# A nanobody against a SiaC family regulatory phosphoprotein

The starting design is a 118-residue nanobody that sits against a mostly helical face of its target, a bacterial SiaC family regulatory phosphoprotein domain-containing protein. Every structure and effect described here comes from computational prediction, not measurement.

Target sequence: MNDFEIPATESTPLIRADRTAGRLEMSGDSYPENSFELFQPVIDWLAGFLDKVLQPLTLELKLLYLNTSSVRAMMDIFDALQDAHERGQAVAVNWRYDSDNERVADLAAEFKEDYTFPFEIIPGP

Starting nanobody: QVQLQESGGGLVQAGGSLRLSCTTSGFTSSIIAISWFRQAPGEEREFVGRIQLWNGIIRYADSVKGRFTISRDNAKNTFYLQMNSLKTEDTAVYYCAAFIILDYMHYWGQGTQVTVSS

Backbone model:
């Protein structure tokens, strides 16, 4: 798998995958017309990272609005982290939100219910 | 509005089996996943397993893998948790929950008690 960056648009998030840093970043709104096209590179990169390297991985999230297909994609992504966690790989999610946008924090909390790896929901300025 | 009702709980000896049912009603087309959780007295709620309705993928917690099975009866909007090889640590109130994207929320049943005696 190769590192990549997808620039943000008004309807899709910035996505940056960095193997050397063990970091996947996603920020912004996500309501793509074709969620498969947007998220498949992310899922492929994760599969390559998690299959071949016991290096720690941290997801740094500042996702805002997520449509249905993006929520489904995020569930698949977090499930992959949980599988890695159960194999003993160090994985974590840091989901940052604007402190006056509690709906995002509520969504993050609903995801967190399903997982046992470190999953932090972090208010910001 | 979605409503969920669990049934099938009860008292069972260790090593035994129980099957729980979760019947969904109301506006069920908006459900993207059905999950099972459990909560023992004084403990945090624990994820047991989840079925994703759009692709059929099922995930189980490590503590129940190989012993519990989730299945679905599409004709009746009923989801099952088959619990085999039960242990005393499986004693808990079991909840089914529907994740509905429009609200970014789980909708919960009232729970059904499972008690495993040695």
């Amino acid at each position: 798998m190769n590192d990549f960056e997808i620039p943000a648009t008004e309807s899709t998030p910035l996505i940056r995958a960095d193997r050397t840093a063990g970091r996947l970043e996603m920020s912004g709104d996500s309501y793509p017309e074709n969620s498969f096209e947007l998220f498949q590179p992310v899922i492929d990169w994760l599969a390559g990272f998690l299959d071949k390297v016991l290096q720690p991985l941290t997801l740094e999230l500042k996702l805002l609005y997520l449509n249905t297909s993006s929520v489904r994609a995020m569930m698949d992504i977090f499930d992959a982290l949980q599988d890695a966690h159960e194999r003993g790989q160090a994985v974590a999610v840091n989901w940052r939100y604007d402190s006056d946008n509690e709906r995002v924090a509520d969504l993050a909390a609903e995801f967190k219910e399903d997982y046992t790896f470190p999953f932090e929901i972090i208010p910001g300025p | 509005q979605v409503q969920l009702q669990e049934s099938g709980g009860g008292l069972v000896q260790a090593g035994g089996s129980l099957r729980l049912s979760c019947t969904t009603s109301g506006f069920t087309s908006s459900i993207i996943a059905i999950s099972w959780f459990r909560q023992a007295p004084g403990e945090e709620r624990e994820f047991v397993g989840r079925i994703q309705l759009w692709n059929g993928i099922i995930r189980y917690a490590d503590s129940v893998k190989g012993r519990f099975t989730i299945s679905r009866d599409n004709a009746k909007n009923t989801f099952y948790l088959q619990m085999n090889s039960l242990k005393t640590e499986d004693t808990a109130v079991y909840y089914c929950a529907a994740f509905i994207i429009l609200d970014y929320m789980h909708y919960w049943g009232q729970g059904t008690q499972v008690t495993v005696s040695s």

Numbering is sequential along each chain and follows no antibody scheme.

In the binder's CDR2 loop, Arg50 forms salt bridges with target Asp79 and Asp114, Arg59 also pairs with Asp79, and Gln52 and Trp54 rest against target Met75. In CDR3, Phe99, Ile101 and Tyr104 cover a patch that includes target Val71, Met75 and Leu107, while His106 hydrogen bonds to target Glu110. The framework reaches target Glu86, Glu113 and Asp114. This design is the first baseline for comparison.

## CDR2 and the target's aspartates

The first mutant changes Gln52 to Ala and Trp54 to Tyr, both in CDR2. The predicted outcome for binding is a decline. Tyr54 keeps the tryptophan's contacts with target Arg72 and Met75 and adds hydrogen bonds to target Asp76 and the Arg72 backbone. Ala52, however, loses contact with Met75. The new bonds may not repay the lost packing, though the edits cannot be judged separately.

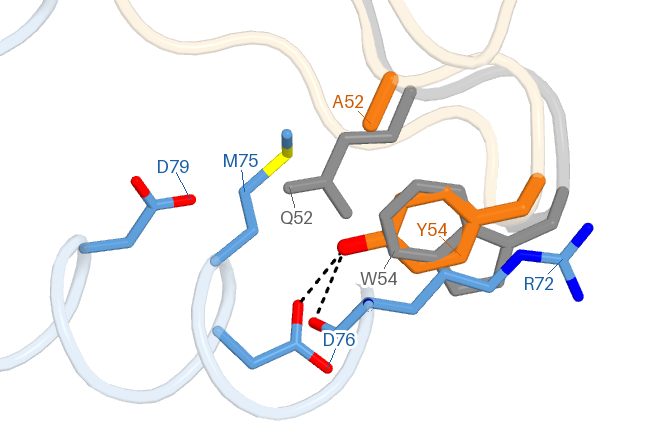
Trp54 to Tyr and Gln52 to Ala near target Arg72, Met75 and Asp76, with old side chains gray, new ones orange and target residues blue. Throughout, dashed lines are the polar contacts of just the one model drawn; only those that persist from model to model count as bonds in the text.

With Arg59 to Lys and Tyr104 to Asp, predicted affinity is diminished versus the baseline. Lys59 still touches target Asp79 but forms its salt bridge with Asp83. Asp104 gives up the tyrosine's hydrogen bond to the target Leu66 backbone and its packing against target Arg103 and Leu107. Replacing a ring with a negative charge near target Asp106 and Glu110 is a plausible cost.

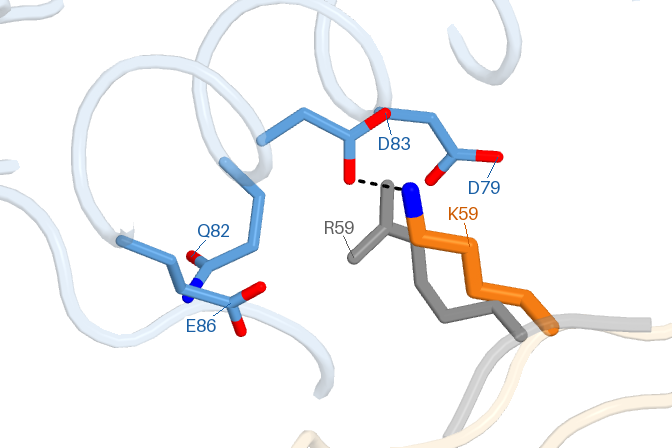
Arg59 to Lys beside target Asp79, Gln82, Asp83 and Glu86.

## CDR1 and CDR3 around target Val71

For binding to the target, Ile32 to Leu with Met105 to Arg is predicted to be beneficial. Both old side chains only graze the surface. Now Leu32, in CDR1, rests against target Arg72, and Arg105, in CDR3, lies against target Glu110. A positive charge may suit that acidic neighbor, although no salt bridge appears. Both edits enter the baseline.

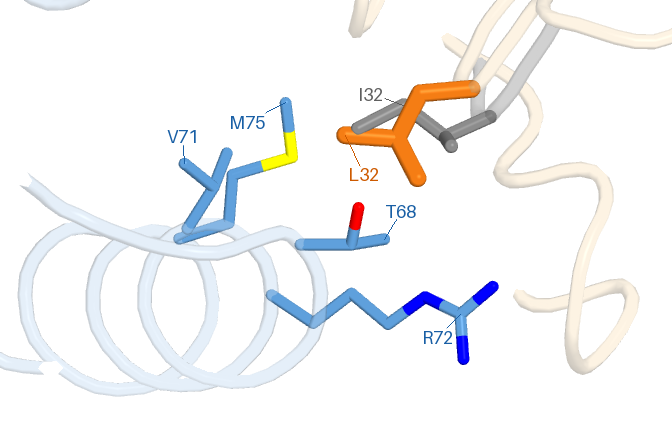
Ile32 to Leu near target Thr68, Val71, Arg72 and Met75.

The mutant with Leu32 to Tyr and Ile101 to Asn looks, in the prediction, like a worse binder than the baseline. Tyr32 extends the leucine's contact with target Arg72 to Val71 and Met75, and hydrogen bonds to the Arg72 backbone. Asn101 loses the isoleucine's packing against target Thr68 and Val71, and binder Phe99 leaves target Glu110. With gains and losses mixed, the contacts give no clear cause.

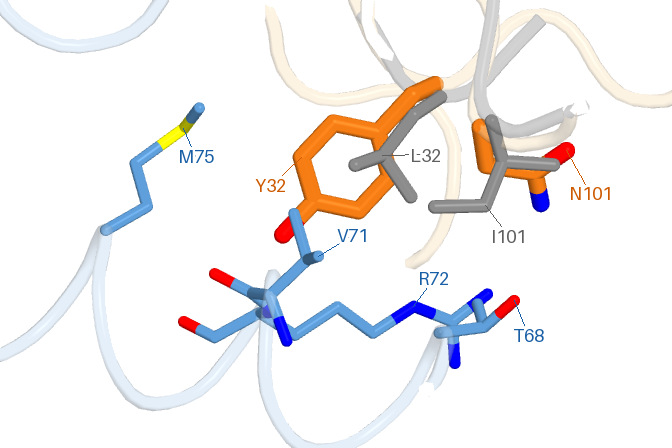
Leu32 to Tyr and Ile101 to Asn facing target Thr68, Val71, Arg72 and Met75.

Ile101 to Ser with Tyr104 to Phe is expected to make a tighter binder than the baseline. Ser101 only brushes target Thr68. Phe104, lacking the hydroxyl, loses the bond to the target Leu66 backbone, but keeps target Val71 and Leu107 and gains Thr68. Binder Phe99 shifts onto Val71 and binder Leu32 onto Thr68, so nonpolar neighbors seem to take over the surface the isoleucine covered. Both edits are carried forward.

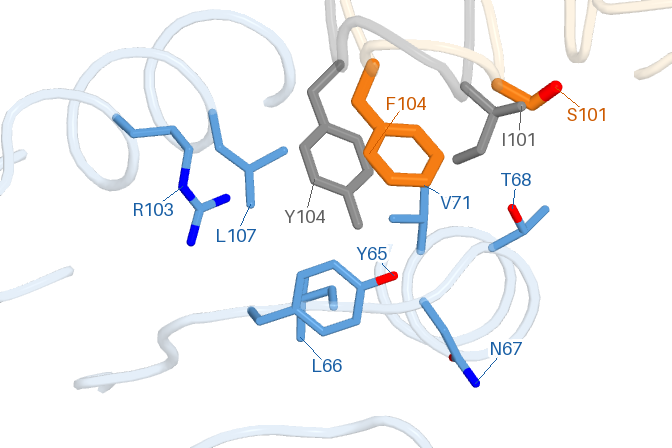
Tyr104 to Phe and Ile101 to Ser near target Leu66, Thr68, Val71 and Leu107.

## The acidic surface around target Asp79 and Asp114

In silico, Arg59 to Gln with Phe99 to His should lower affinity sharply. In the baseline, Arg59 touches target Asp79 and Gln82 and pairs with Asp83, whereas Gln59 keeps only the Asp79 contact. His99 trades packing against target Val71 and Met75 for a hydrogen bond to target Asp114. A charge pair and a hydrophobic contact disappear together, and either loss could matter.

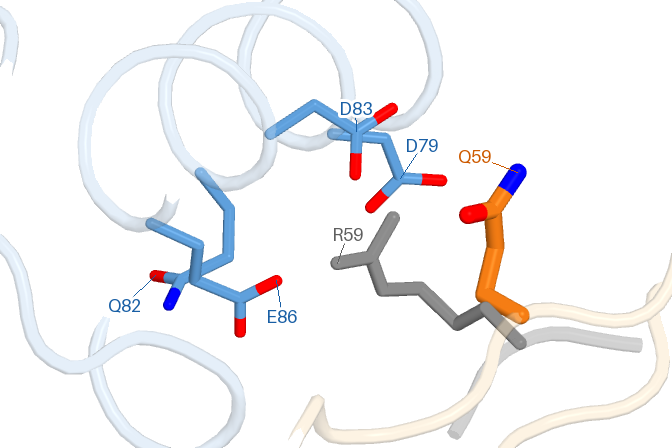
Arg59 to Gln beside target Asp79, Gln82, Asp83 and Glu86.

The next mutant changes Ser35 to Asn in CDR1. The computed outcome for binding is essentially no change. Serine scarcely reaches target Asp114, while the longer asparagine hydrogen bonds to it, and binder Arg105 gains a salt bridge with target Asp106. Such polar contacts may only replace those made with water. The baseline keeps Ser35.

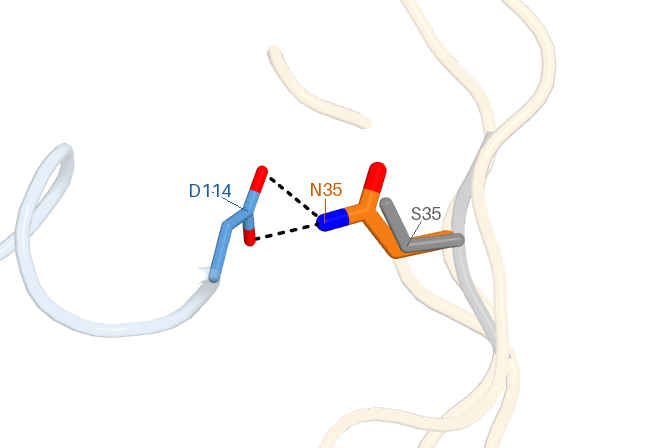
Ser35 to Asn next to target Asp114.

With Arg59 to Leu and Arg105 to Thr, predicted affinity is greatly diminished. Leu59 abandons target Asp79, Gln82 and Asp83 and leans on target Tyr115 instead. Thr105 touches target Glu110, as the arginine does. Both edits remove positive charge facing an acidic surface, which may explain the size of the drop.

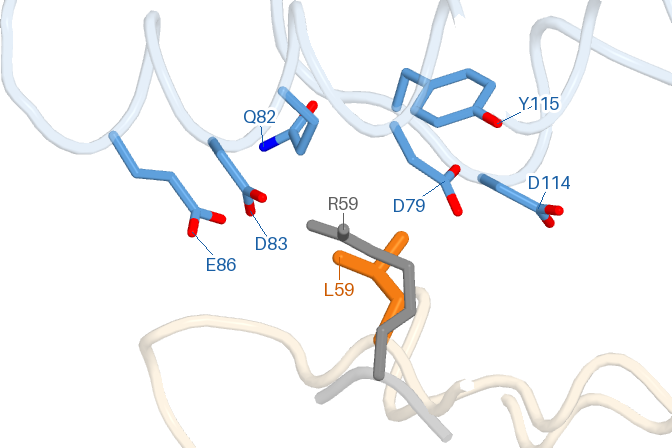
Arg59 to Leu with target Asp79, Gln82, Asp83 and Tyr115.

For binding, Arg50 to Gly is predicted to be harmful. The arginine lies against target Met75 and bridges target Asp79 and Asp114, while glycine makes no lasting contact. Binder Gln52 and Arg59 find new hydrogen bonds, but Arg59 also loses its pairing with target Asp83. As a lone edit, this points to the value of a long, positive side chain at position 50.

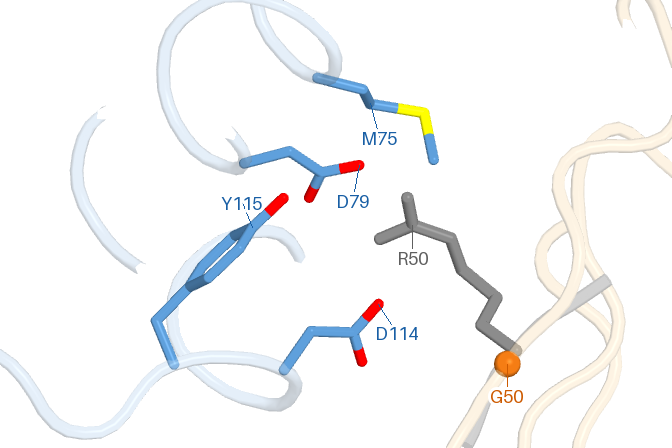
Arg50 to Gly among target Met75, Asp79, Asp114 and Tyr115.

## The aromatic contacts and the base of CDR3

The mutant with Trp54 to Tyr and Phe104 to Tyr is modelled as a worse binder than the baseline. Tyr54 keeps target Arg72 and bonds to target Asp76, but loses Met75. Tyr104 retains the phenylalanine's packing and adds hydrogen bonding to target Thr68. Stripping water from the hydroxyls may cost more than their bonds return, though neither edit is tested alone.

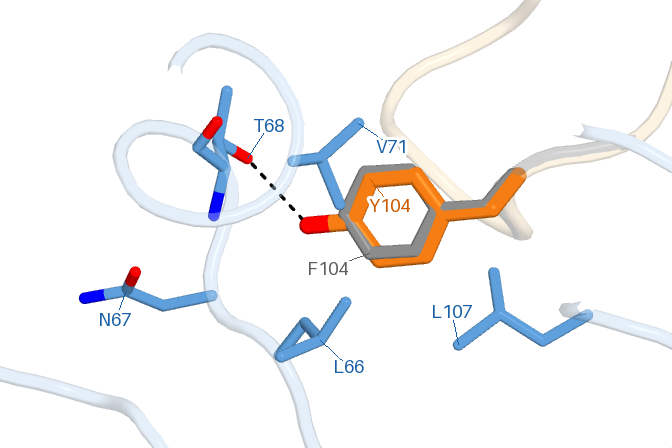
Phe104 to Tyr near target Leu66, Thr68, Val71 and Leu107.

His106 to Lys is expected to make the binder tighter than the baseline. Histidine, mostly uncharged at neutral pH, hydrogen bonds to target Glu110 and touches Glu113. Lysine keeps the backbone hydrogen bond to Glu110 and forms salt bridges with target Glu110, Glu113 and Asp114. A flexible, fully charged side chain appears to suit this cluster, even though binder Arg45 loses its bridge to Glu113 and binder Arg105 eases away from Glu110. Lys106 joins the baseline.

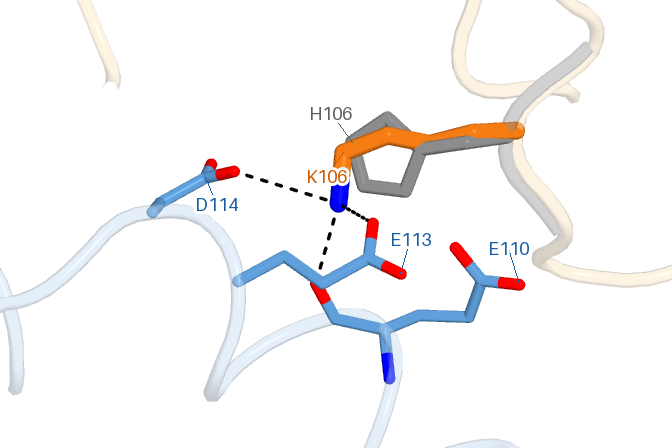
His106 to Lys beside target Glu110, Glu113 and Asp114.

## The loops around target Met75 and the interface rim

In silico, Leu32 to Ile with Arg59 to Gln should leave affinity about the same. Ile32 loosens the contact with target Thr68. Gln59 still touches target Asp79 but loses the salt bridges to it and Asp83, while binder Gln52 gains a hydrogen bond to target Asp76. The charge at position 59 thus seems dispensable here. That casts suspicion on His99 in the earlier Gln59 mutant, although the baselines differ. Neither edit is kept.

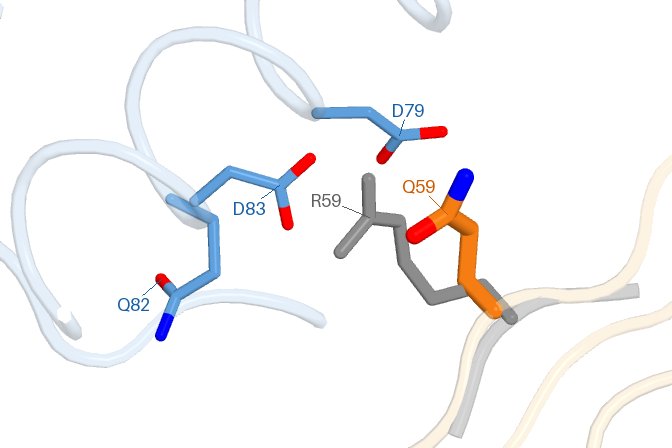
Arg59 to Gln facing target Asp79, Gln82 and Asp83.

Another mutant changes Trp54 to Ser. The predicted outcome for binding is no appreciable change. Serine keeps the contact with target Arg72 and loses Met75, and binder Gln52 again bonds to target Asp76. Either the large ring contributes little or the new bond compensates. The baseline retains Trp54.

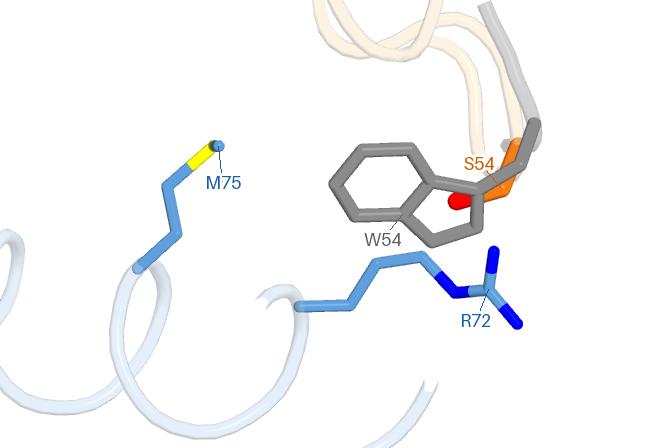
Trp54 to Ser near target Arg72 and Met75.

With Arg59 to Ser and Phe99 to Arg, computed affinity is diminished versus the baseline. Ser59 loses the salt bridges to target Asp79 and Asp83. Arg99 pairs with target Asp114 and bonds to the Glu110 backbone, but leaves target Val71 and Met75, and binder Gln52 also slips off Met75. As with His99, polar contacts may be a poor exchange for covering this hydrophobic patch.

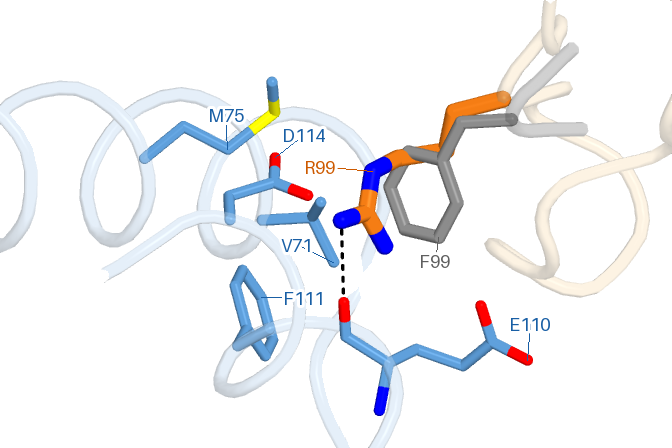
Phe99 to Arg among target Val71, Met75, Glu110 and Asp114.

For binding to the target, Arg50 to Leu is modelled as harmful. Leucine only skims target Met75 and Asp114 and cannot form the arginine's salt bridges. A new hydrogen bond from binder Gln52 to target Asp79 does not make up the difference. Since glycine also falls short, position 50 probably needs reach and charge more than bulk.

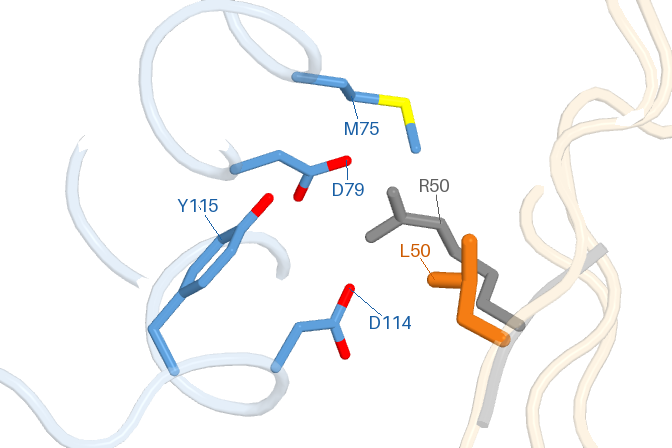
Arg50 to Leu among target Met75, Asp79, Asp114 and Tyr115.

The Ile57 to Val mutant looks, in the prediction, neither better nor worse than the baseline. Neither side chain at this CDR2 position holds a contact with the target, so trimming a carbon plausibly matters little. The edit is not carried forward.

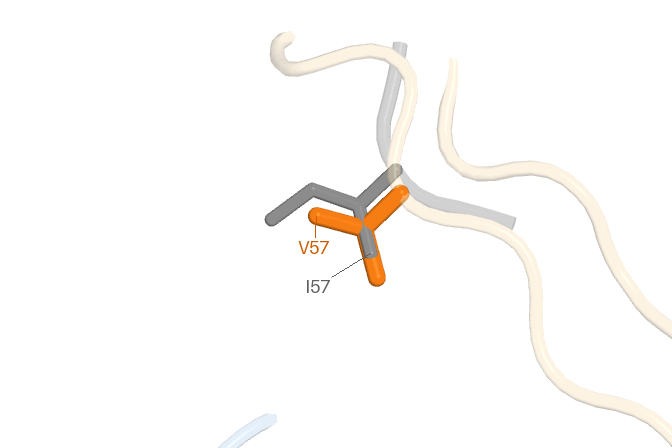
Ile57 to Val, with no target residue close enough to be drawn.

Trp54 to Met with Arg105 to Gly is expected to make a looser binder than the baseline. Met54 keeps target Arg72 and loses Met75, as the tolerated serine does, so the glycine is the likelier cause, though it is not isolated. Position 105 hardly meets target Glu110 before or after, but neighboring Lys106 loses its backbone hydrogen bond to that residue. Glycine may make the loop too flexible, and it also removes a positive charge.

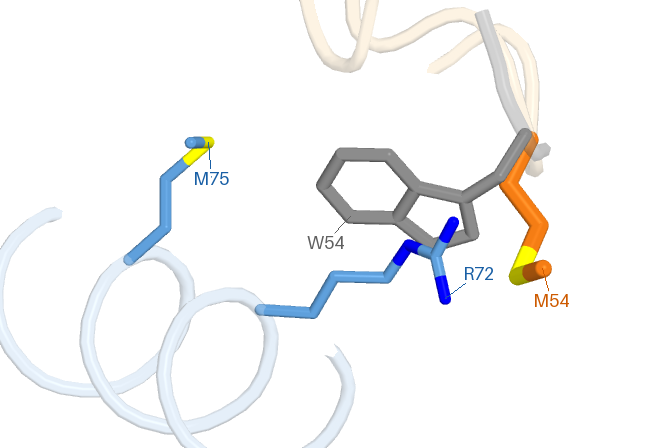
Trp54 to Met near target Arg72 and Met75.

## The whole interface

The best design carries Ile32 to Leu, Ile101 to Ser, Tyr104 to Phe, Met105 to Arg and His106 to Lys. Its interface is confidently modelled, and its predicted binding is far better than that of the start.

Final nanobody: QVQLQESGGGLVQAGGSLRLSCTTSGFTSSILAISWFRQAPGEEREFVGRIQLWNGIIRYADSVKGRFTISRDNAKNTFYLQMNSLKTEDTAVYYCAAFISLDFRKYWGQGTQVTVSS

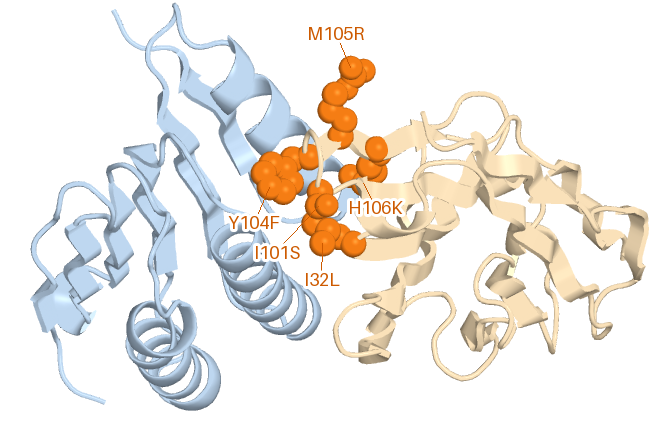
The final complex, with the target pale blue, the binder pale orange and the side chains that differ from the start as orange spheres.

The predictions favor long, positive side chains facing this target's acidic residues. The clearest cases, each supported by single edits, are binder Arg50 between target Asp79 and Asp114, and binder Lys106 against target Glu110, Glu113 and Asp114. Arginine also looks suitable at binder positions 59 and 105, but that evidence comes from paired edits, and Gln59 is tolerated in one setting.

Over target Val71, Met75 and Leu107, the predictions favor nonpolar rings, with phenylalanine at binder positions 99 and 104, accompanied by Leu32 and a small Ser101. Binder positions 35, 54 and 57 have some freedom, accepting Asn, Ser and Val respectively.

They disfavor replacing Arg50 with a shorter, uncharged residue and, less certainly, a polar side chain at 99, an acid at 104 or glycine at 105. Extra hydrogen bonds alone are a poor guide, since several mutants gain them with no predicted benefit.